# Tuning a two-helix minibinder against a DUF2867 protein

The surface this binder covers is mostly helical and largely hydrophobic, with a few polar side chains and loop residues around it. It belongs to a DUF2867 domain-containing protein from Gammaproteobacteria, and the sequence here may be just one domain of that protein.

Target sequence: MFSHITSLTPEPDRLQAKAGPHHFRDALQIALDTPSLTPSQLQYRIFNTMPGWVTQLMQLRNKLVAVFGFSTGQETMTPASDELAVGDQAGFLNVCEKHPEEIISYSEDRHMVFYLSVKKQQSSVIVSTLVNPKTLTGRIYLNAILPFHYVVARSVIQGAKKAGRL

Starting binder, 64 residues: SPEELFRSLFESSMRAVKAILEEEAEENGGISEEELEEIRPLLAAMLVLMQAFKFLLEEEEEEQ

Predicted starting complex, target first:
């Protein structure tokens, strides 16, 4: 189903250093046809177009969880441009770190902190998610949403590759 | 198959949720009534979301 995606064992890196108790972490690798792209350009190309069904599900998620104090920002992760700097918004995420090979964005609400990392290798990119739950409610939500995360994350990344954007 | 993937992910997810609730119930005096009142309707909301996800995922595969 997701033949272009390699799920990696997370390594001790900048993102892992942010991990707290009961966190979720993944690392999804995909090969690049355009190896000259920067991490900022890669984040734009992966998330500038989201599948319509993903957008619909995010809208439903926001409506369903609004009363529990979860973040209900924009329905997408689409950056405004392919030139991101610390402090810029990429959809509901805010860029908190920019390095030559990696860009890290985050969002925080009362239940959890969500991080996204886009890390460039020579001919591939690794997209990583890290979530630290802050409450029991957040921890329950995190583990209940994992089927959604598994499919959506892989669909968005592989969709970008199949569309020729990577 | 997509049905098998979804069923496996959902079952694993619900097992993890159950384990967390059991752990909290056994440790530190259990789960407060305030927490339970929030978690019960949250889980109901998550089930609705997972059903919608299943339908939309199956539709997208038929189009591709």
């Amino acid at each position: 189903m997701f033949s272009h995606i390699t799920s990696l064992t997370p390594e001790p890196d900048r993102l892992q250093a942010k991990a707290g108790p009961h966190h979720f972490r993944d690392a999804l690798q995909i090969a690049l046809d355009t190896p000259s792209l920067t991490p900022s350009q890669l984040q734009y190309r992966i998330f500038n177009t989201m599948p319509g069904w993903v957008t619909q599900l995010m809208q439903l998620r926001n409506k369903l969880v609004a009363v529990f104090g979860f973040s209900t920002g924009q329905e997408t992760m689409t950056p405004a441009s392919d030139e991101l700097a610390v402090g810029d918004q990429a959809g509901f995420l805010n860029v908190c770190e920019k390095h030559p090979e990696e860009i890290i964005s985050y969002s925080e609400d009362r239940h959890m902190v969500f991080y996204l990392s886009v890390k460039k290798q020579q001919s591939s990119v690794i997209v990583s998610t890290l979530v630290n739950p802050k409450t029991l409610t957040g921890r329950i939500y995190l583990n209940a949403i994992l089927p959604f995360h598994y499919v959506v994350a892989r669909s968005v990344i592989q969709g970008a590759k199949k569309a020729g954007r990577l | 198959s997509p049905e098998e993937l979804f069923r496996s992910l959902f079952e694993s997810s619900m097992r993890a949720v159950k384990a967390i609730l059991e752990e909290e119930a056994e440790e530190n005096g259990g789960i407060s009534e305030e927490e339970l009142e929030e978690i019960r309707p949250l889980l109901a909301a998550m089930l609705v979301l997972m059903q919608a996800f299943k339908f939309l995922l199956e539709e997208e595969e038929e189009e591709q």

The binder's first helix runs along target residues L136 to Y150. Its second helix reaches the other side of that stretch, along with the target's W53 to F70.

Nothing here is measured at the bench: both the structures and the changes in binding come from a computer model. Each variant is built on, and compared with, the best design so far, which I call the template. Mutations are always in the binder.

## Polar contacts and the hydrophobic face

The first variant combines S13->P with E23->A, and it ranks far lower than the starting design. In the template, the binder's S13 hydrogen bonds to the backbone of target N143 and A144, while its E23 forms a salt bridge with target R139. Proline keeps only the contact with target P147, and alanine makes no consistent contact. Proline also lacks the backbone NH that a helix relies on, so it may distort the first helix. Any of these changes could be responsible.

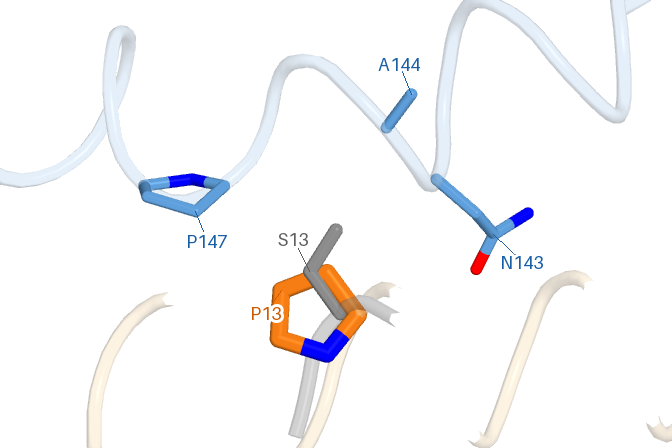
S13->P beside target N143, A144 and P147, with the old side chain in gray, the new one in orange and target residues in blue. Dashes in these pictures mark polar contacts in a single prediction; the text counts only contacts that most of the models share.

F10->Q together with E38->R is computed to be strongly unfavorable. Binder position 10 only grazes target P147 with either residue. The binder's E38, however, lies against target F68 and hydrogen bonds to T137, and arginine hardly reaches either. The binder's I20 and L21 also come off target I140, and its E24 loses a salt bridge to R139. The charge reversal is the more obvious suspect, though the pair cannot prove it.

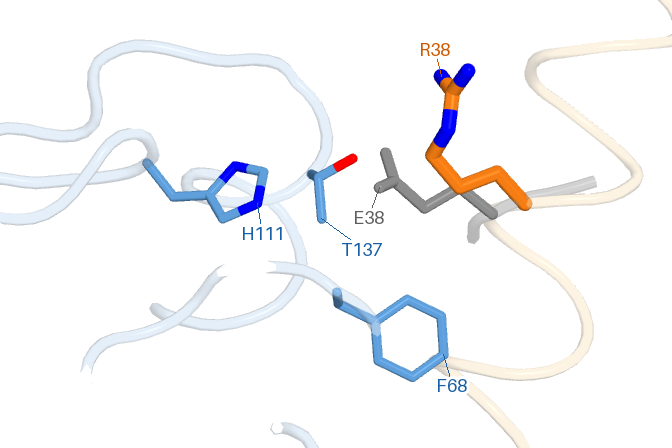
E38->R with target F68, H111 and T137.

With L9->E and E60->L, the predicted effect is roughly neutral, so the template stays. Both positions keep their partners on the target: P147 and Y150 for position 9, and W53 for position 60. Nearby, the binder's L5 and F6 pick up contacts, while its S13, E38 and F53 each give some up. A tie like this could mean two harmless mutations or two that cancel.

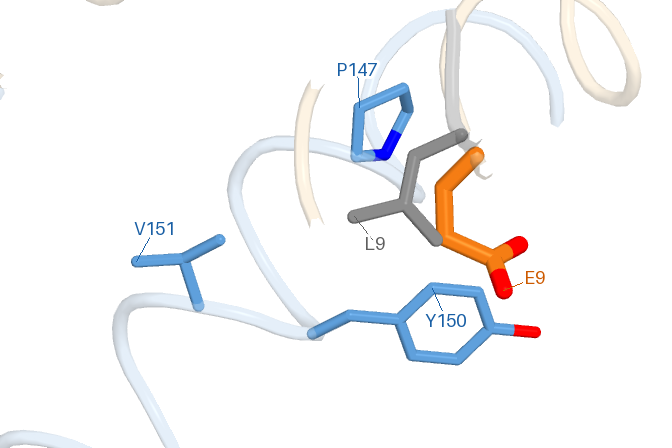
L9->E near target P147, Y150 and V151.

Next come A16->L and F53->W, which together rank much lower. Leucine at binder position 16 touches target N143 just as alanine does. The binder's F53 sits among target W53, L57, P147, F148 and V151, and tryptophan keeps these neighbors except F148. The binder's M50 also loses target P147. The larger ring may fit this hydrophobic pocket poorly, but a cost from the leucine cannot be excluded.

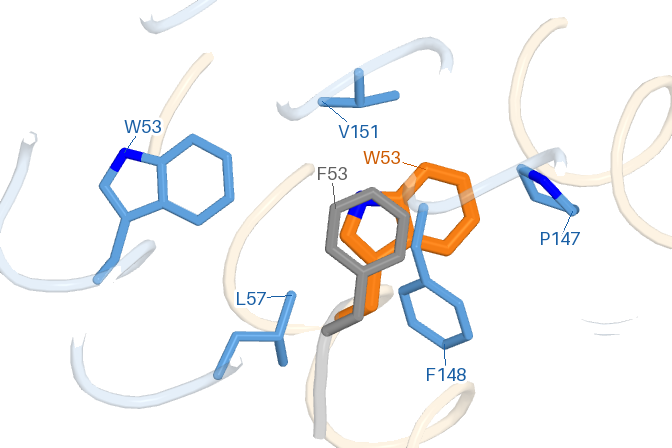
Binder F53->W among target W53, L57, P147, F148 and V151.

For V17->A plus E38->W, the predicted effect is strongly negative. The model cannot place this binder with confidence, so there are no new contacts to interpret. In the template, the binder's V17 nestles against target I140, N143 and A144, and alanine would fill less of that space. Tryptophan would replace the acidic group that bonds to target T137 with a bulky ring. Both variants that change E38 fare badly, but each carries another mutation.

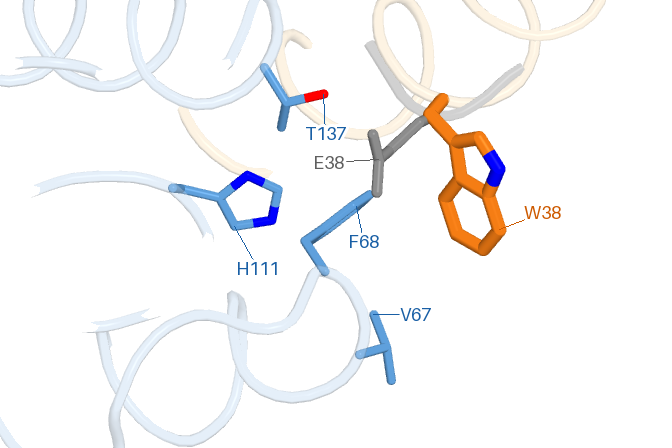
E38->W with target V67, F68, H111 and T137.

## The second helix and the rim of the site

The combination of F10->H and A45->K ranks higher and becomes the new template. Histidine at binder position 10 remains on the fringe of target P147. Lysine at 45 keeps alanine's contact with target L64 and extends to F68, and the binder's M46 gains target I145. Lysine's long hydrocarbon stem can cover hydrophobic surface while its charged tip stays in water. That is a plausible source of the gain, although neither mutation is tested alone.

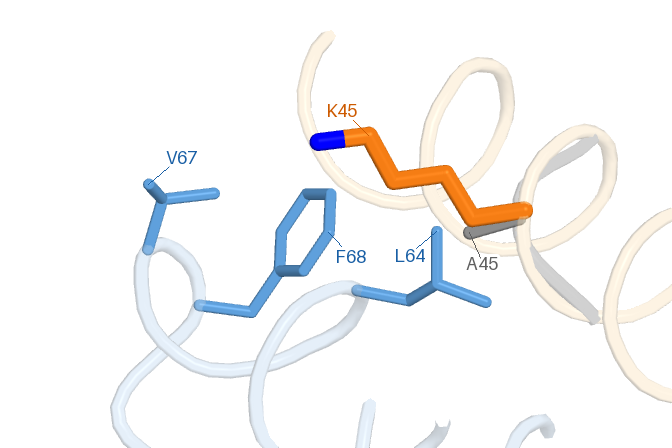
A45->K beside target L64, V67 and F68.

M50->R leaves the ranking essentially unchanged and is not kept. The binder's methionine rests against target P147 and F148, whereas arginine only brushes F148. Meanwhile the binder's F6 reaches target F148, its L49 reaches target L57, and its K45 hydrogen bonds to the backbone of target L64. These adjustments may make up for the lost packing.

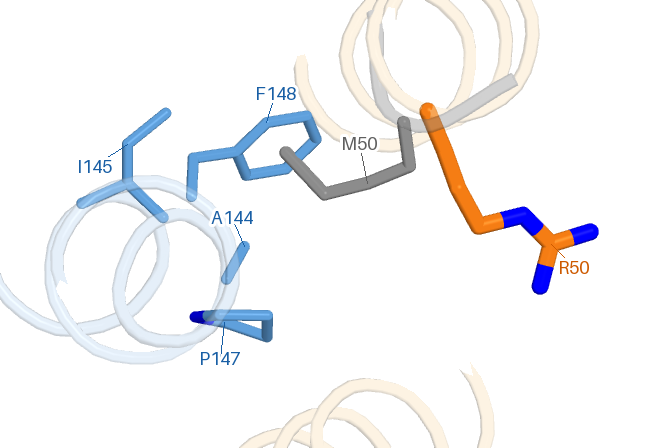
M50->R near target A144, I145, P147 and F148.

On its own, P2->A is computed to be favorable, and it joins H10 and K45 in the template. Binder position 2 has only a glancing contact with target M1 before and after. The one gain is far away, between the binder's E35 and target L136, so the contacts do not really explain the result. A subtle change in how the first helix begins is possible.

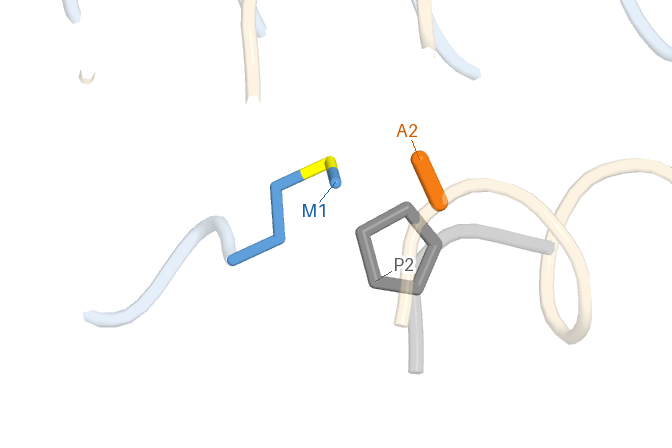
P2->A next to target M1.

L9->E, this time alone, ranks lower than the updated template. Glutamate still lies against target P147 and Y150, but it brings a charge to a ring-lined surface that presumably suits leucine better. The binder's F6 and H10 gain contact with P147, while along its second helix V48, F53 and L57 lose target L64, P147 and V151, respectively. The earlier tie might reflect compensation by E60->L, but the template has changed since then too.

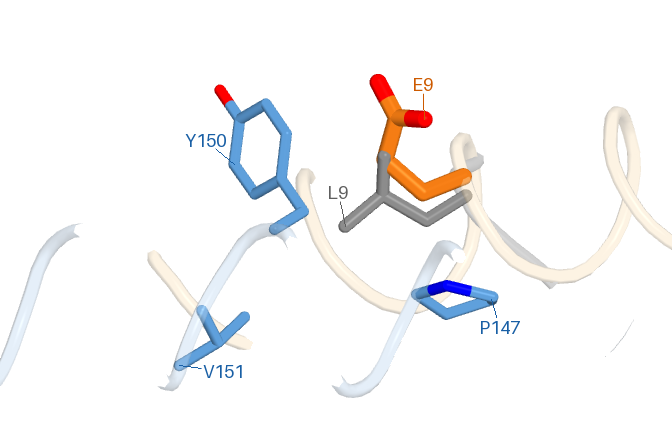
L9->E against target P147, Y150 and V151.

The predicted effect of L49->N is large and negative. The binder's leucine contacts target L60 and R61, while asparagine leaves both and touches L64. The binder's M46 also loses target A144, its V48 loses L64, and its E24 loses the salt bridge to R139. A short polar amide is probably a poor substitute here, since it covers less hydrophobic surface and is costly to take out of water.

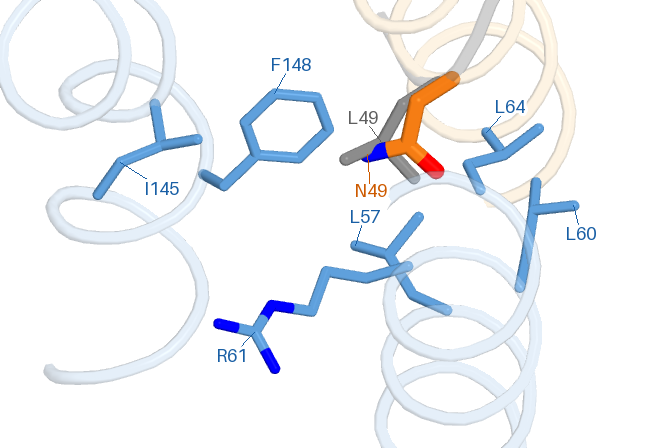
L49->N among target L57, L60, R61, L64, I145 and F148.

L56->K is computed to be about neutral, and the template keeps its leucine. Lysine preserves the contact with target L57 and adds a hydrogen bond to target Q56, while the binder's F53 loses touch with target W53. This position seems able to take a charge, but a new hydrogen bond does not guarantee better predicted binding.

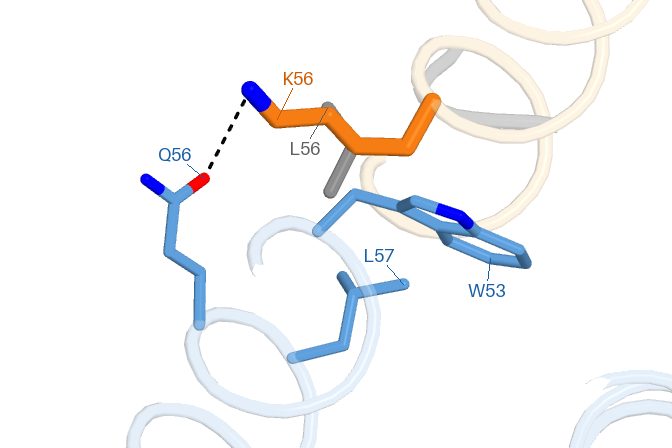
L56->K with target W53, Q56 and L57.

## Around target P147 and the helix leading to it

Making L5->E is computed to be unfavorable. The binder's leucine lies against the ring of target Y150, which glutamate only skims. The binder's A2, F6 and L49 gain contacts, but its A16, V48 and F53 lose target N143, L64 and P147, respectively. As at position 9, the likely lesson is that Y150 is better covered by a hydrophobic side chain than by an acid.

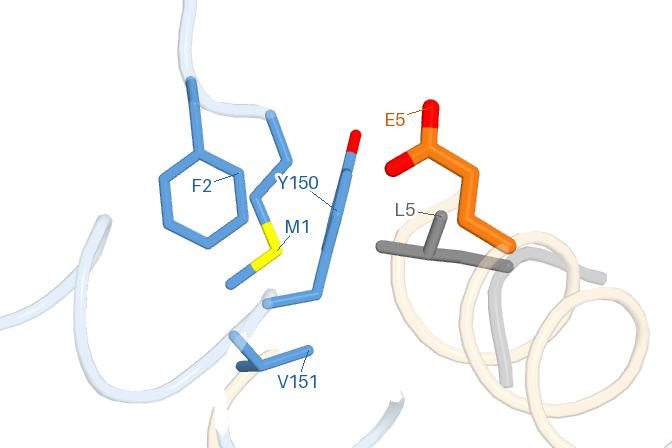
L5->E near target M1, F2, Y150 and V151.

The M50->L variant ranks lower. In this template the binder's methionine contacts target P147, and leucine moves over to F148. The binder's L49 also gains F148, and its L57 loses target V151. Arginine gives up P147 too, with no clear penalty on the earlier template, so that loss is not a sufficient explanation. Shape may matter more than hydrophobicity: methionine and arginine both have flexible, unbranched stems, whereas leucine forks close to the backbone.

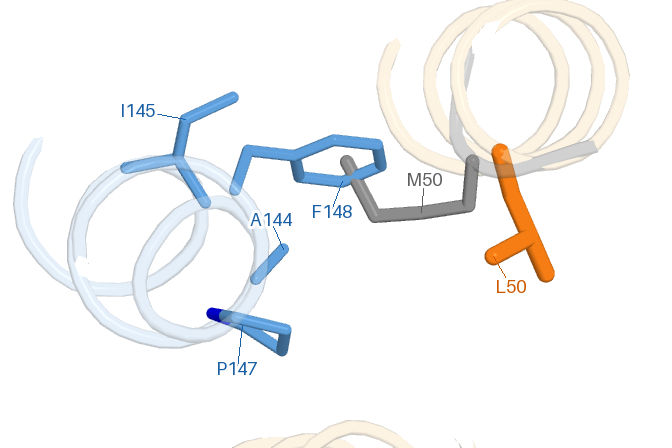
M50->L beside target A144, I145, P147 and F148.

Pairing S13->A with P41->A has a negative predicted effect. Alanine at binder position 13 still touches target P147 but cannot make serine's hydrogen bond to the N143 backbone. Alanine at 41 retains proline's contact with target F68. Elsewhere, the binder's I39 loses target T137 and its L57 loses V151. Both variants that remove the serine hydroxyl rank lower, which suggests that it matters, though neither isolates it.

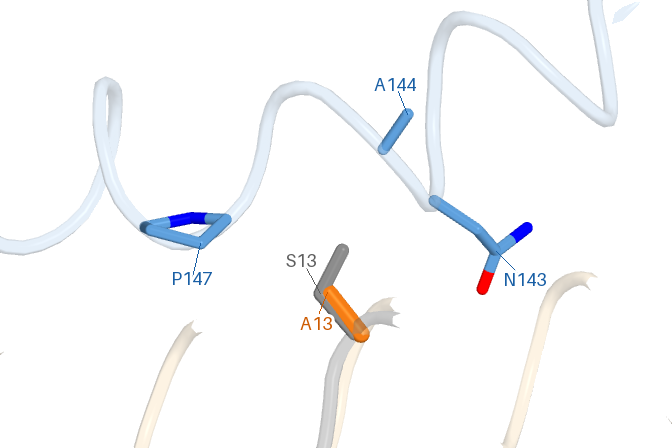
S13->A with target N143, A144 and P147.

I20->T with E24->Y ranks about level with the template and is not carried forward. Threonine keeps isoleucine's contacts with target R139 and I140 and forms a hydrogen bond to N143. Tyrosine stays against target L136 but gives up glutamate's salt bridge to R139. The binder's I31 and I39 also lose target L136 and T137, respectively. The salt bridge therefore looks dispensable in this combination, perhaps because the new hydrogen bond offsets it.

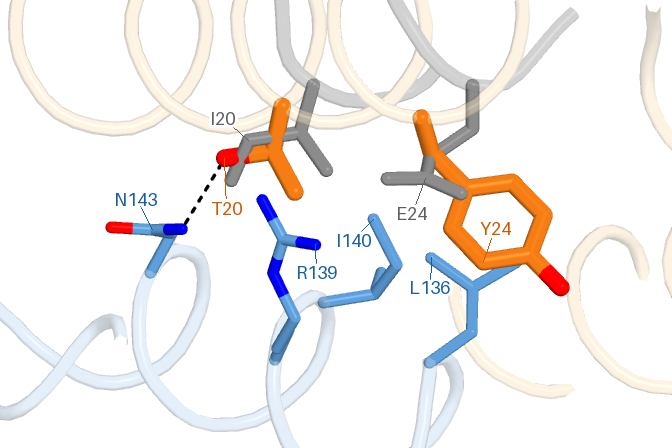
I20->T and E24->Y near target L136, R139, I140 and N143.

L9->M is computed to be very unfavorable. Methionine touches the same target residues as leucine, P147 and Y150. Other contacts shift: the binder's F6, K45 and L49 gain some, while its I39, M46 and M50 lose target T137, I145 and P147, respectively. None of this clearly accounts for so large a drop. Since glutamate alone also ranks lower, leucine's particular shape may help seat the helices in a way that hydrophobicity by itself does not.

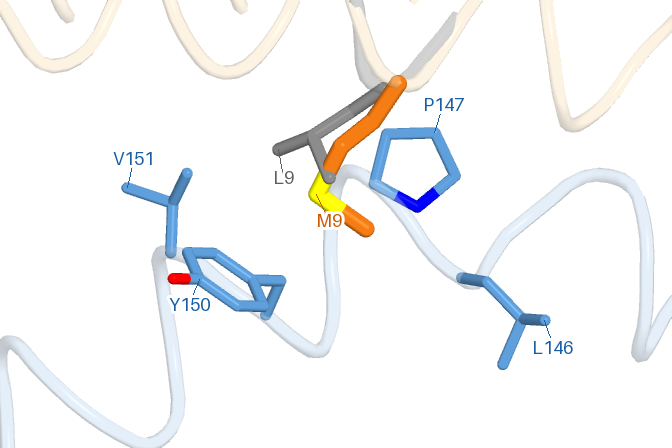
L9->M with target L146, P147, Y150 and V151.

## The resulting binder and what the target wants

The best design carries P2->A, F10->H and A45->K. It ranks higher than the starting binder, and its interface is predicted with confidence.

Final binder: SAEELFRSLHESSMRAVKAILEEEAEENGGISEEELEEIRPLLAKMLVLMQAFKFLLEEEEEEQ

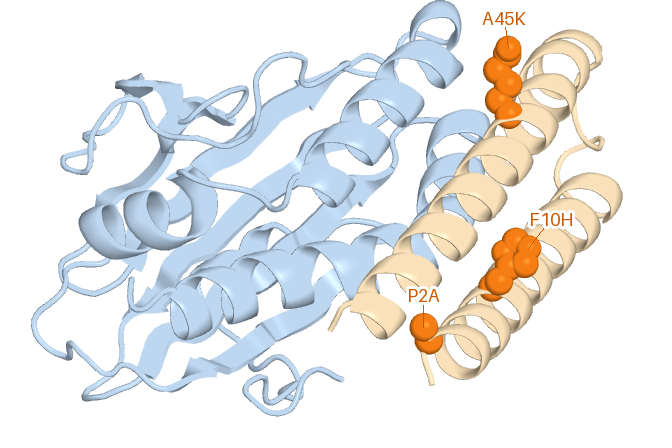
The whole final complex, with the target in pale blue, the binder in pale orange and the side chains that differ from the start as orange spheres.

The predictions favor a well-fitted hydrophobic face. The clearest evidence, from single mutations, is for leucine at binder positions 5 and 9, over target Y150 and P147, and at 49, against target L60 and R61. Position 50 does better with methionine than with leucine, and it tolerates arginine. The binder's F53 in the pocket by target F148, and its V17 against I140 and A144, also look worth keeping, although that evidence comes from paired mutations.

With the same caveat, the predictions favor two polar anchors on the binder. One is S13, bonded to the backbone of target N143. The other is E38, which bonds to target T137 and, in the final model, forms a salt bridge with R110.

The room for change lies mostly at the edges. Alanine is preferred to proline at binder position 2, lysine at 45 is favorable when paired with histidine at 10, and position 56 accepts either leucine or lysine. The predictions argue against acids facing target Y150, a short polar residue at binder position 49, and assuming that a conservative swap such as leucine to methionine is safe.